Interviewer: The target is a MIP18 family-like domain-containing protein from the TACK group: MSELEKKVRSEVEKLIDPETGLTFGQMKLITEVEEQEPGVVKIDFVPTSPFCPIAFKFAMDIKKAATNVKGIKRAMVYCHGHTMEEAINKMVNK

The starting binder is an antibody Fv: VH: QVQLVQSGAEVKKPGASVKVSCKAFGYTFTDYLIHWVRQAPGQGLEWVGWILPDDGITRYAQKFQGRVTMTRDTSISTAYMELSRLRSDDTAVYYCARYNFYNGGALDSWGQGTMVTVSS VL: DIQMTQSPSSVSASVGDRVTIACQASQYVGSFVNWYQQRPGKAPQLLIYAASNLYSGVPSRFSGSGSGTDFTLTINSLQPEDFATYYCQQIGNEPLTFGGGTKLEIK

Folding the sequences together gives this model.
Amino acid sequence: MSELEKKVRSEVEKLIDPETGLTFGQMKLITEVEEQEPGVVKIDFVPTSPFCPIAFKFAMDIKKAATNVKGIKRAMVYCHGHTMEEAINKMVNK
Amino acid sequence: QVQLVQSGAEVKKPGASVKVSCKAFGYTFTDYLIHWVRQAPGQGLEWVGWILPDDGITRYAQKFQGRVTMTRDTSISTAYMELSRLRSDDTAVYYCARYNFYNGGALDSWGQGTMVTVSS
Amino acid sequence: DIQMTQSPSSVSASVGDRVTIACQASQYVGSFVNWYQQRPGKAPQLLIYAASNLYSGVPSRFSGSGSGTDFTLTINSLQPEDFATYYCQQIGNEPLTFGGGTKLEIK
């Protein structure tokens, strides 16, 4: 695991779900952080409900947190296990 | 200003199909889902499904699966809903509405509705 | 499917009155309830999203509250243009479902 992957995972796992008050790390929402090439990361997450209506907000918050990590040129974020996952993934990665 | 303008009323026989259009104005058509919701005369509102206009991804309520098809033409900012094998209980006003992810999920702009009447 | 039960089904009130409309979900939906106003012969219009947030351009006499399964729409100082049917909607689970509506009649 690269140092960049570790740093990105640490930052995105600090995010708070406003409905539960728990961190994304406590909820185990972040399933994978993978550096695709230098400074380019892919982040995969699974919301705890396939119908979570704020899953797009989660995806955007993850992207923002990852992009703010020093050394990141681009962050791509993928939602899995959600009824709107295709739409969310298209919108967040524009 | 956001506006959705729908096609005119339709009268159909049982077993036929209907295709309703919904033209969007005043916003970037490909950035928001379009939901379809129907209302039988004197009744409440019922969700039919949604389409993401950008690449045509759809999701339908289970009761309509196999009978409904949602499409779009992004060159004219228009969404379509086609309902096949019509029955008398499909008689309703059909609305398109813009679903706003950014509000936490809400139908924040509605078309004027299209009356579809199914009668023998 | 989550059932959304609205009460009352209809209410009569005078201009200036305070009216409260209740909506109960058959299962937990968090704060994921919207409220819509439908005037006779017109399409619904969004009033409240995420239980308590006033949509842009909606008069401040409208407010929403609730979480979990119990939700309330309140109209303070009722106006003649508030004659309409009001619907709650949950978006916490599929299928998305609406309440049966509350018809508000103004004397």
């Amino acid at each position: 695991m690269s140092e960049l992957e570790k740093k990105v995972r640490s930052e995105v796992e600090k995010l708070i779900d406003p409905e539960t008050g728990l961190t994304f790390g406590q909820m185990k929402l972040i399933t994978e952080v993978e550096e695709q090439e230098p400074g380019v990361v892919k982040i995969d997450f699974v919301p705890t409900s396939p119908f979570c209506p704020i899953a797009f907000k989660f995806a955007m918050d993850i992207k923002k947190a990852a992009t703010n990590v020093k050394g990141i040129k681009r962050a791509m974020v993928y939602c899995h296990g959600h009824t709107m996952e295709e739409a969310i993934n298209k919108m967040v990665n524009k | 200003q956001v506006q959705l303008v729908q096609s005119g009323a339709e009268v159909k026989k049982p077993g036929a199909s209907v295709k309703v259009s919904c033209k969007a104005f005043g916003y970037t058509f490909t950035d928001y889902l379009i939901h379809w919701v129907r209302q039988a005369p004197g009744q409440g509102l019922e969700w039919v499904g949604w389409i993401l206009p950008d690449d045509g991804i759809t999701r339908y309520a289970q009761k309509f699966q196999g009978r409904v098809t949602m499409t779009r033409d992004t060159s004219i900012s228009t969404a379509y809903m086609e309902l096949s094998r019509l029955r008398s209980d499909d008689t309703a006003v059909y609305y398109c509405a813009r679903y706003n992810f950014y509000n936490g999920g809400a139908l924040d702009s509605w078309g004027q509705g299209t009356m579809v009447t199914v009668s023998s | 499917d989550i059932q959304m039960t609205q009460s009352p089904s209809s209410v009569s009130a005078s201009v200036g009155d305070r009216v409260t409309i209740a909506c109960q979900a058959s299962q937990y939906v968090g704060s994921f309830v919207n409220w819509y106003q439908q005037r006779p012969g017109k399409a619904p219009q969004l009033l409240i999203y995420a239980a308590s947030n006033l949509y842009s351009g909606v008069p401040s006499r409208f407010s929403g509250s609730g979480s979990g399964t119990d939700f309330t729409l309140t109209i303070n100082s009722l106006q003649p243009e508030d004659f309409a049917t009001y619907y709650c909607q949950q978006i916490g689970n599929e299928p998305l479902t609406f309440g049966g509506g509350t018809k508000l009649e103004i004397k």

Where do they meet?

Designer: Numbering each chain sequentially, the heavy chain covers target Phe56, Thr83, Met84 and the helix carrying Glu86, Ala87, Lys90 and Met91. The light chain meets target loop residues Glu19, Phe51, Pro53 and Ile54. None of these binders has been made or tested; structures and outcomes alike are predictions.

Interviewer: After heavy L33I, does the binder attach better?

Designer: No, it is predicted to attach about as before. Either side chain rests against target Met84, so the starting design remains the incumbent, our best so far.

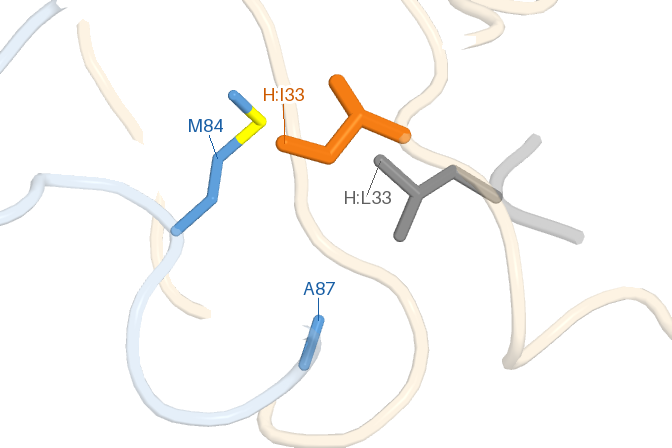
Heavy L33I near target Met84 and Ala87, with the old side chain gray, the new orange and target residues blue. Here and below, any dashes link polar atoms that lie close in one sampled model; the text follows the consensus of the predictions, so the two can differ.

Interviewer: Does heavy Y99E make a stronger or weaker binder?

Designer: Weaker, as modelled. The tyrosine lies against target Met84, while the glutamate cannot be placed reliably. A charge probably suits that greasy neighbour poorly.

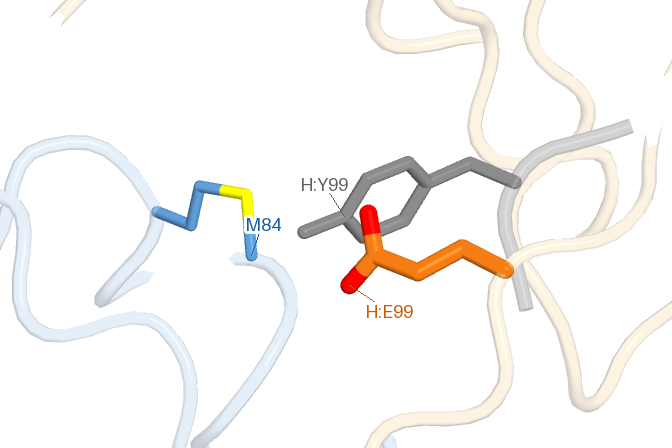
Heavy Y99E beside target Met84.

Interviewer: Up, down or flat: binding after heavy T30W?

Designer: Flat, in the prediction. Threonine only grazes target Met91 and Lys94, and tryptophan finds no lasting contact. Heavy Phe101 picks up target Ile88, without evident benefit.

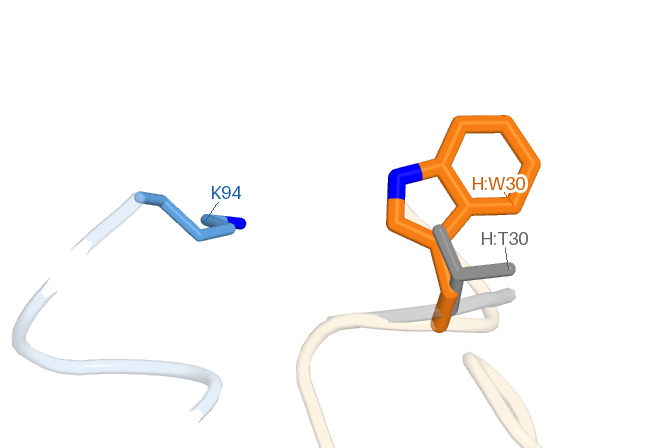
Heavy T30W near target Lys94.

Interviewer: Is heavy L52F expected to enhance or reduce affinity?

Designer: It is expected to enhance it greatly, and this mutant becomes the incumbent. Like leucine, phenylalanine sits against target Ala87 and Lys90, but now heavy Trp50 also reaches target Thr83, and heavy Phe101 reaches target Ala87. The broad ring may seat the surrounding loops more snugly.

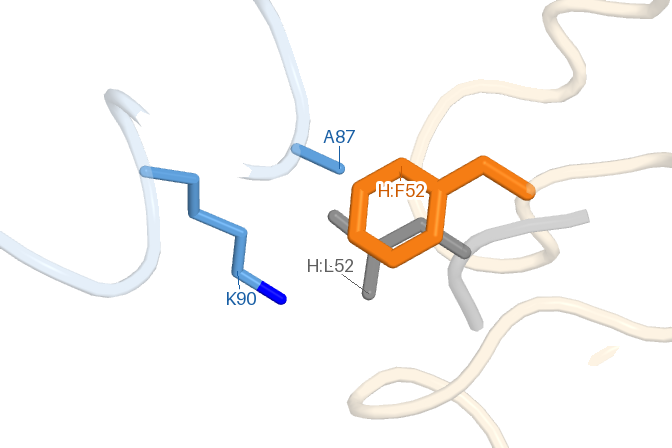
Heavy L52F with target Ala87 and Lys90.

Interviewer: What's the verdict on heavy I57K?

Designer: Favourable: predicted binding improves, and the swap is kept. Lysine retains isoleucine's packing against target Glu86, adding a salt bridge to it and a hydrogen bond to the backbone of target Thr83. These apparently outweigh heavy Phe52 losing touch with target Lys90.

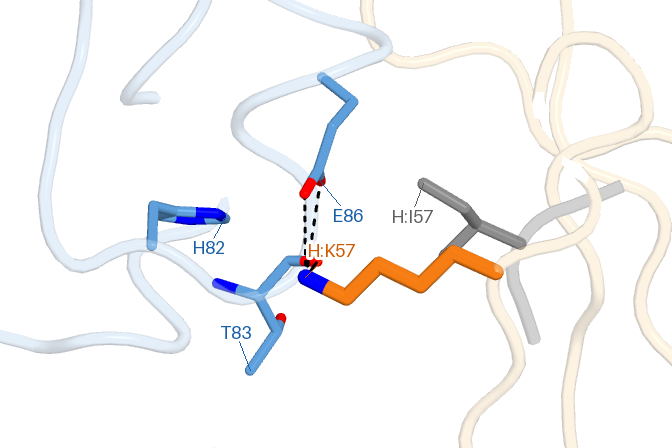
Heavy I57K with target His82, Thr83 and Glu86.

Interviewer: Does heavy D55S make that new incumbent attach better?

Designer: No, computed binding is about the same. Serine replaces a negative charge near target Glu86 with a hydrogen bond to it. However, heavy Lys57 loses its salt bridge there, so the effects may cancel.

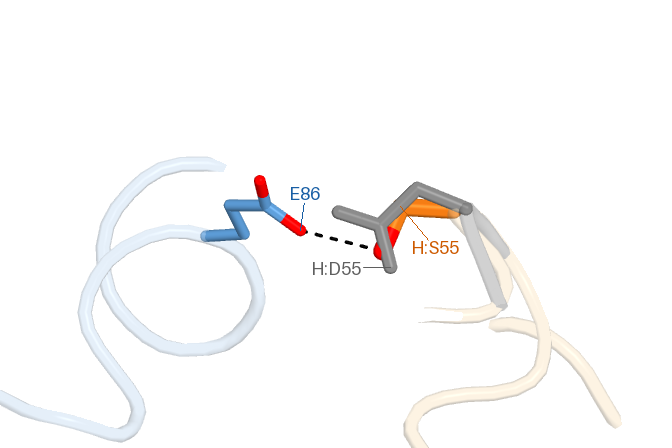
Heavy D55S beside target Glu86.

Interviewer: Would you call the light N93L mutant stronger or weaker?

Designer: Weaker, by prediction. Asparagine and leucine both lean on target Phe51, so the contacts don't explain the drop.

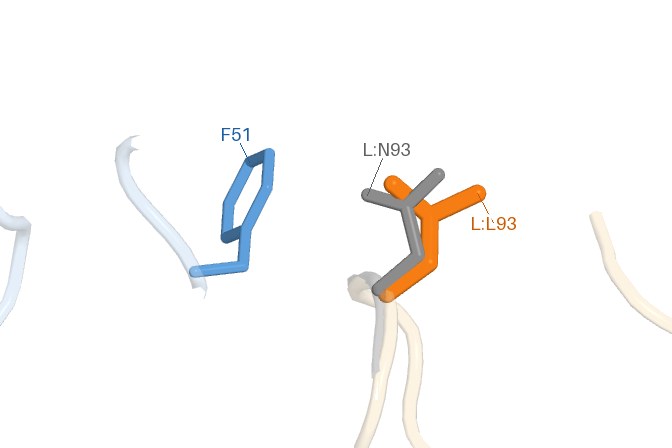
Light N93L beside target Phe51.

Interviewer: Is binding up, down or flat after light S31I?

Designer: Down, as modelled. Serine hydrogen-bonds to target Glu19, through backbone as well as side chain, whereas isoleucine hardly reaches it. Losing those bonds probably costs more than some new heavy-chain packing along the target helix returns.

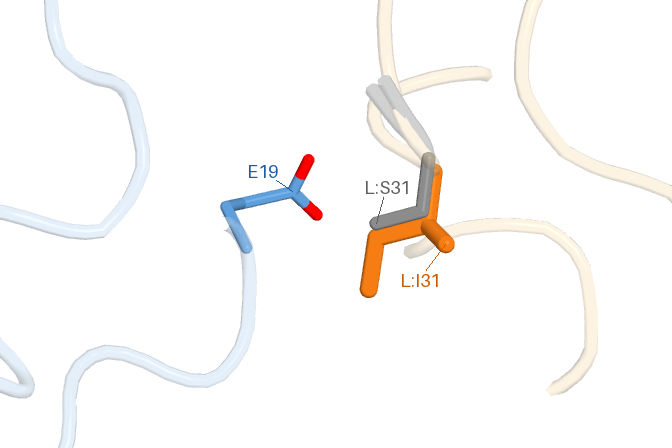
Light S31I beside target Glu19.

Interviewer: Should heavy K57L enhance or reduce affinity?

Designer: It is expected to reduce it sharply. Leucine still touches target Glu86 but forms neither the salt bridge nor the bond to target Thr83. Heavy Thr30 and Asp31 also lose their polar links to target Lys90. Lysine's charged tip seems to be what counts.

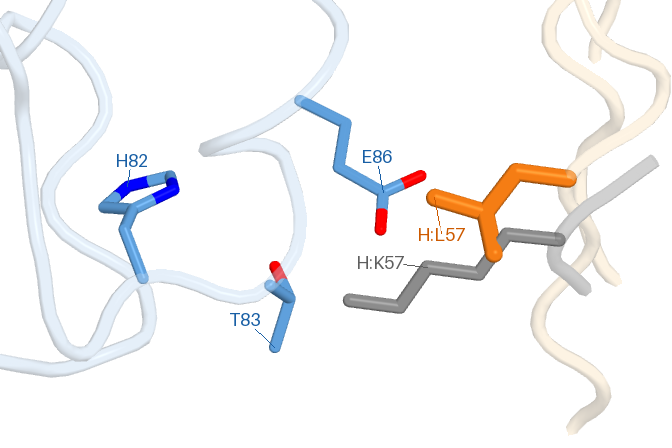
Heavy K57L with target His82, Thr83 and Glu86.

Interviewer: And the verdict on heavy F52P?

Designer: Unfavourable, with far weaker predicted binding. The incumbent's ring covers target Glu86 and Ala87; where proline sits is uncertain. It removes the broad surface and restricts the backbone, possibly distorting the loop.

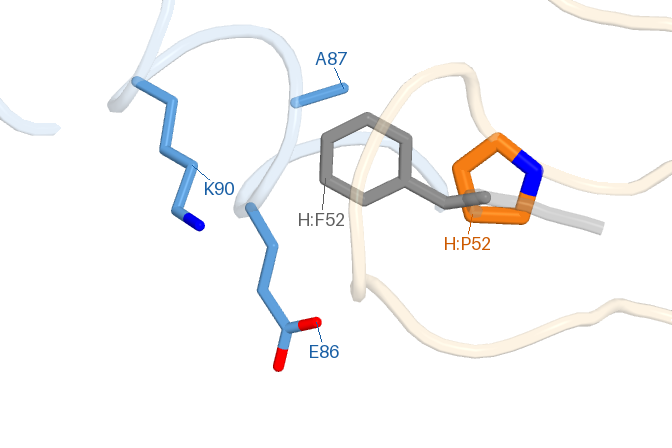
Heavy F52P with target Glu86, Ala87 and Lys90.

Interviewer: Does the binder attach better with heavy K57D?

Designer: No, it is predicted to attach far less well. Lysine bonds to target Thr83 and Glu86, while aspartate has no dependable placement. Repulsion from that glutamate is a plausible cause.

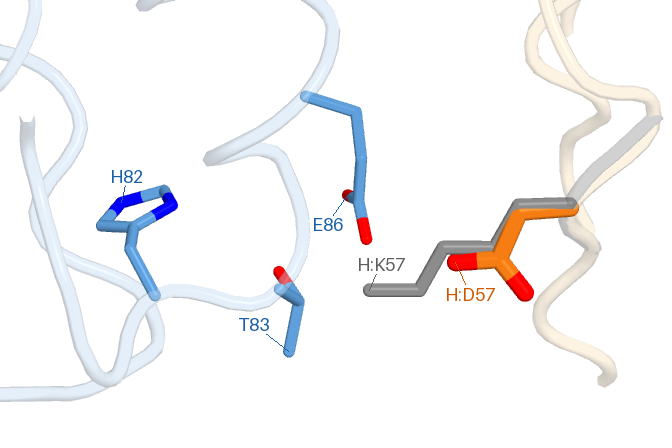
Heavy K57D laid onto the earlier design's pose, with target His82, Thr83 and Glu86.

Interviewer: Stronger or weaker with heavy D31M?

Designer: Neither; modelled binding is comparable. Methionine keeps the contact with target Met91 but gives up aspartate's salt bridges to target Lys90 and Lys94, and heavy Thr30 loses its backbone bond to target Lys90. Perhaps competing water makes those links worth little.

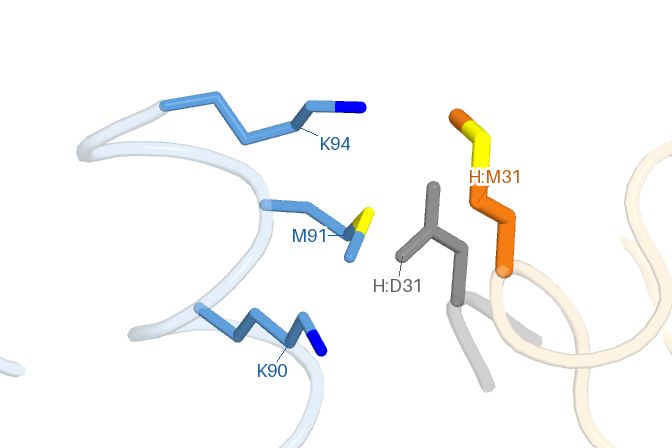
Heavy D31M with target Lys90, Met91 and Lys94.

Interviewer: Up, down or flat for heavy R59K?

Designer: Computed binding is flat. Arginine rests on target Thr83, and the shorter lysine merely brushes it, suggesting that this contact contributes little.

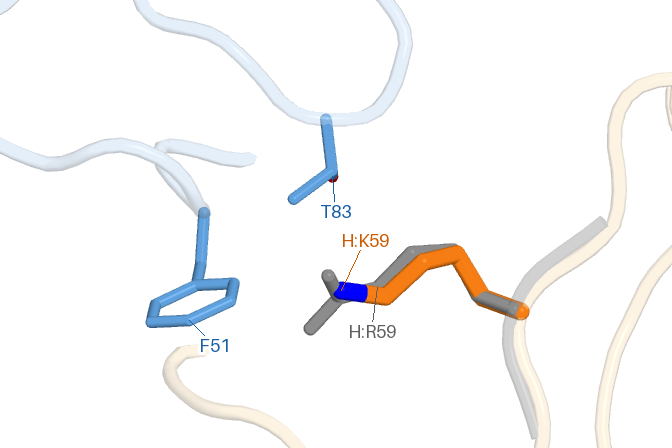
Heavy R59K with target Phe51 and Thr83.

Interviewer: Is light I91Y expected to raise or lower affinity?

Designer: It is expected to lower it. Both residues touch target Pro53, but light Ser31 loses its backbone bond to target Glu19, light Asn93 leaves target Phe51, and heavy-chain packing shifts along the helix. The bulkier tyrosine may push its neighbours out of place.

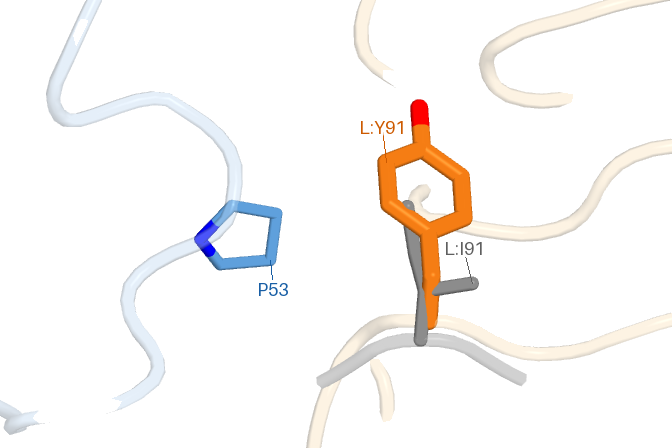
Light I91Y beside target Pro53.

Interviewer: What's the verdict on heavy D31F?

Designer: Neutral, with predicted binding about unchanged. The ring lies against target Met91 and Lys94, while aspartate's salt bridges and the backbone bond from heavy Thr30 disappear again. As with methionine, the charge looks dispensable.

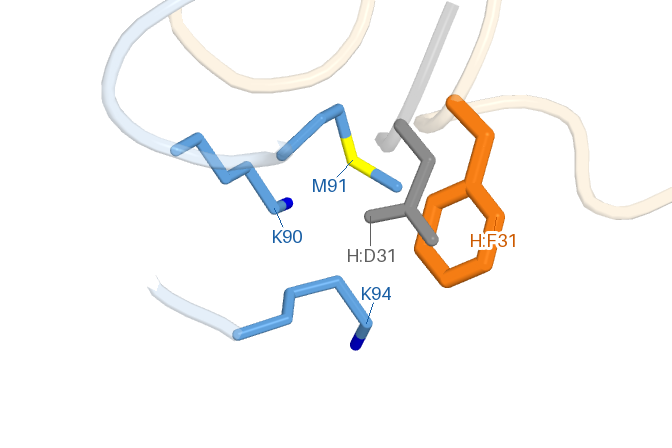
Heavy D31F with target Lys90, Met91 and Lys94.

Interviewer: Does the heavy F101I mutant attach better?

Designer: No, about as before, by prediction. Phenylalanine touches target Phe56, Ala87 and Met91; isoleucine instead meets target Pro53, Met84 and Ile88. Heavy Tyr102 also gains packing against target Ala87 and a hydrogen bond to its backbone. One hydrophobic arrangement seems to substitute for another.

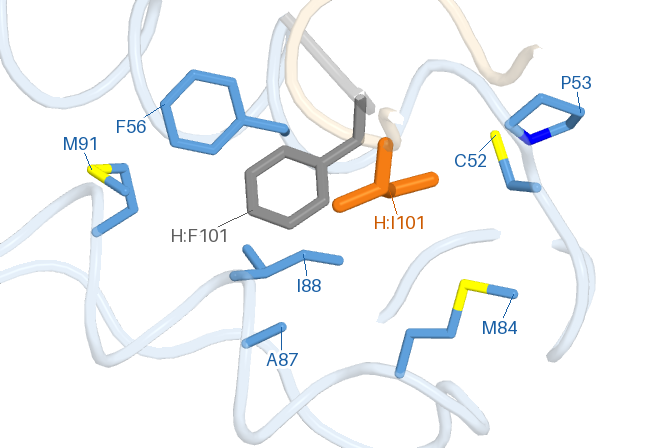
Heavy F101I among target Pro53, Phe56, Met84, Ala87, Ile88 and Met91.

Interviewer: Would light F32V give a stronger or weaker binder?

Designer: Much weaker, as modelled. Phenylalanine spans target Glu19, Pro53 and Ile54, but valine reaches only the proline, and light Ser31 loses its hydrogen bonds to target Glu19. The ring probably both covers this patch and positions its neighbour, and extra heavy-chain packing doesn't compensate.

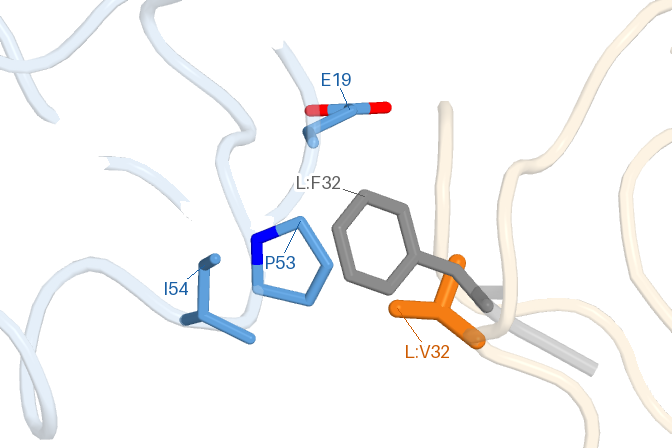
Light F32V with target Glu19, Pro53 and Ile54.

Interviewer: Binding after heavy D55E: up, down or flat?

Designer: Flat, in the prediction. The longer side chain adds packing against target Glu86 but still puts a negative charge beside it.

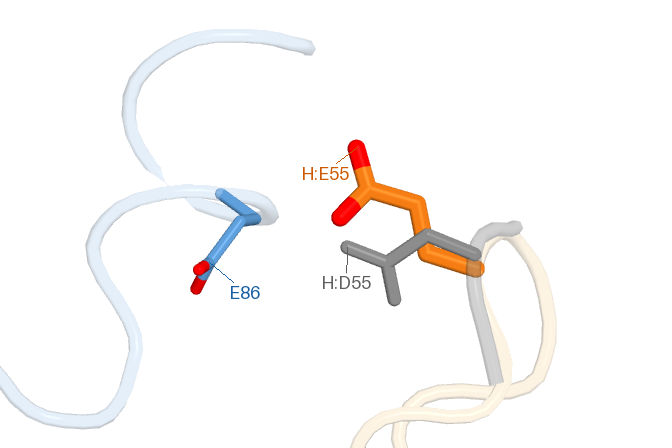
Heavy D55E beside target Glu86.

Interviewer: Which design comes out best overall?

Designer: The incumbent carrying heavy L52F and I57K, with a confidently modelled interface and far better predicted binding than the start: VH: QVQLVQSGAEVKKPGASVKVSCKAFGYTFTDYLIHWVRQAPGQGLEWVGWIFPDDGKTRYAQKFQGRVTMTRDTSISTAYMELSRLRSDDTAVYYCARYNFYNGGALDSWGQGTMVTVSS VL: DIQMTQSPSSVSASVGDRVTIACQASQYVGSFVNWYQQRPGKAPQLLIYAASNLYSGVPSRFSGSGSGTDFTLTINSLQPEDFATYYCQQIGNEPLTFGGGTKLEIK

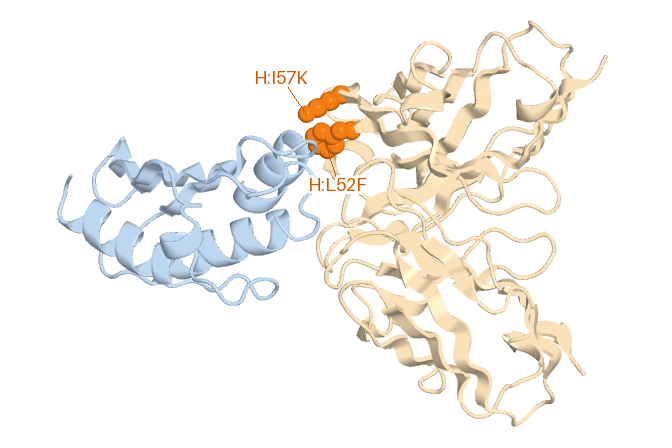
The final complex, target pale blue and binder pale orange, with the heavy L52F and I57K side chains as orange spheres.

Interviewer: So what does this target want from a binder?

Designer: On the heavy chain, the predictions favour an aromatic ring at position 52 against the target helix around Ala87, and lysine at 57 to pair with target Glu86 and the backbone of target Thr83. They also favour keeping heavy Tyr99 against target Met84.

On the light chain, they favour a broad ring at 32 over target Pro53 and Ile54, and a small hydrogen-bonding residue at 31 for target Glu19. Isoleucine is preferred to tyrosine at light 91, and asparagine to leucine at light 93.

Heavy positions 30, 31, 33, 55, 59 and 101 tolerate the swaps tried, without clear gain. The predictions argue against an acid at heavy 57 or 99, a purely hydrophobic side chain at heavy 57 or light 31, proline at heavy 52, and shrinking light Phe32.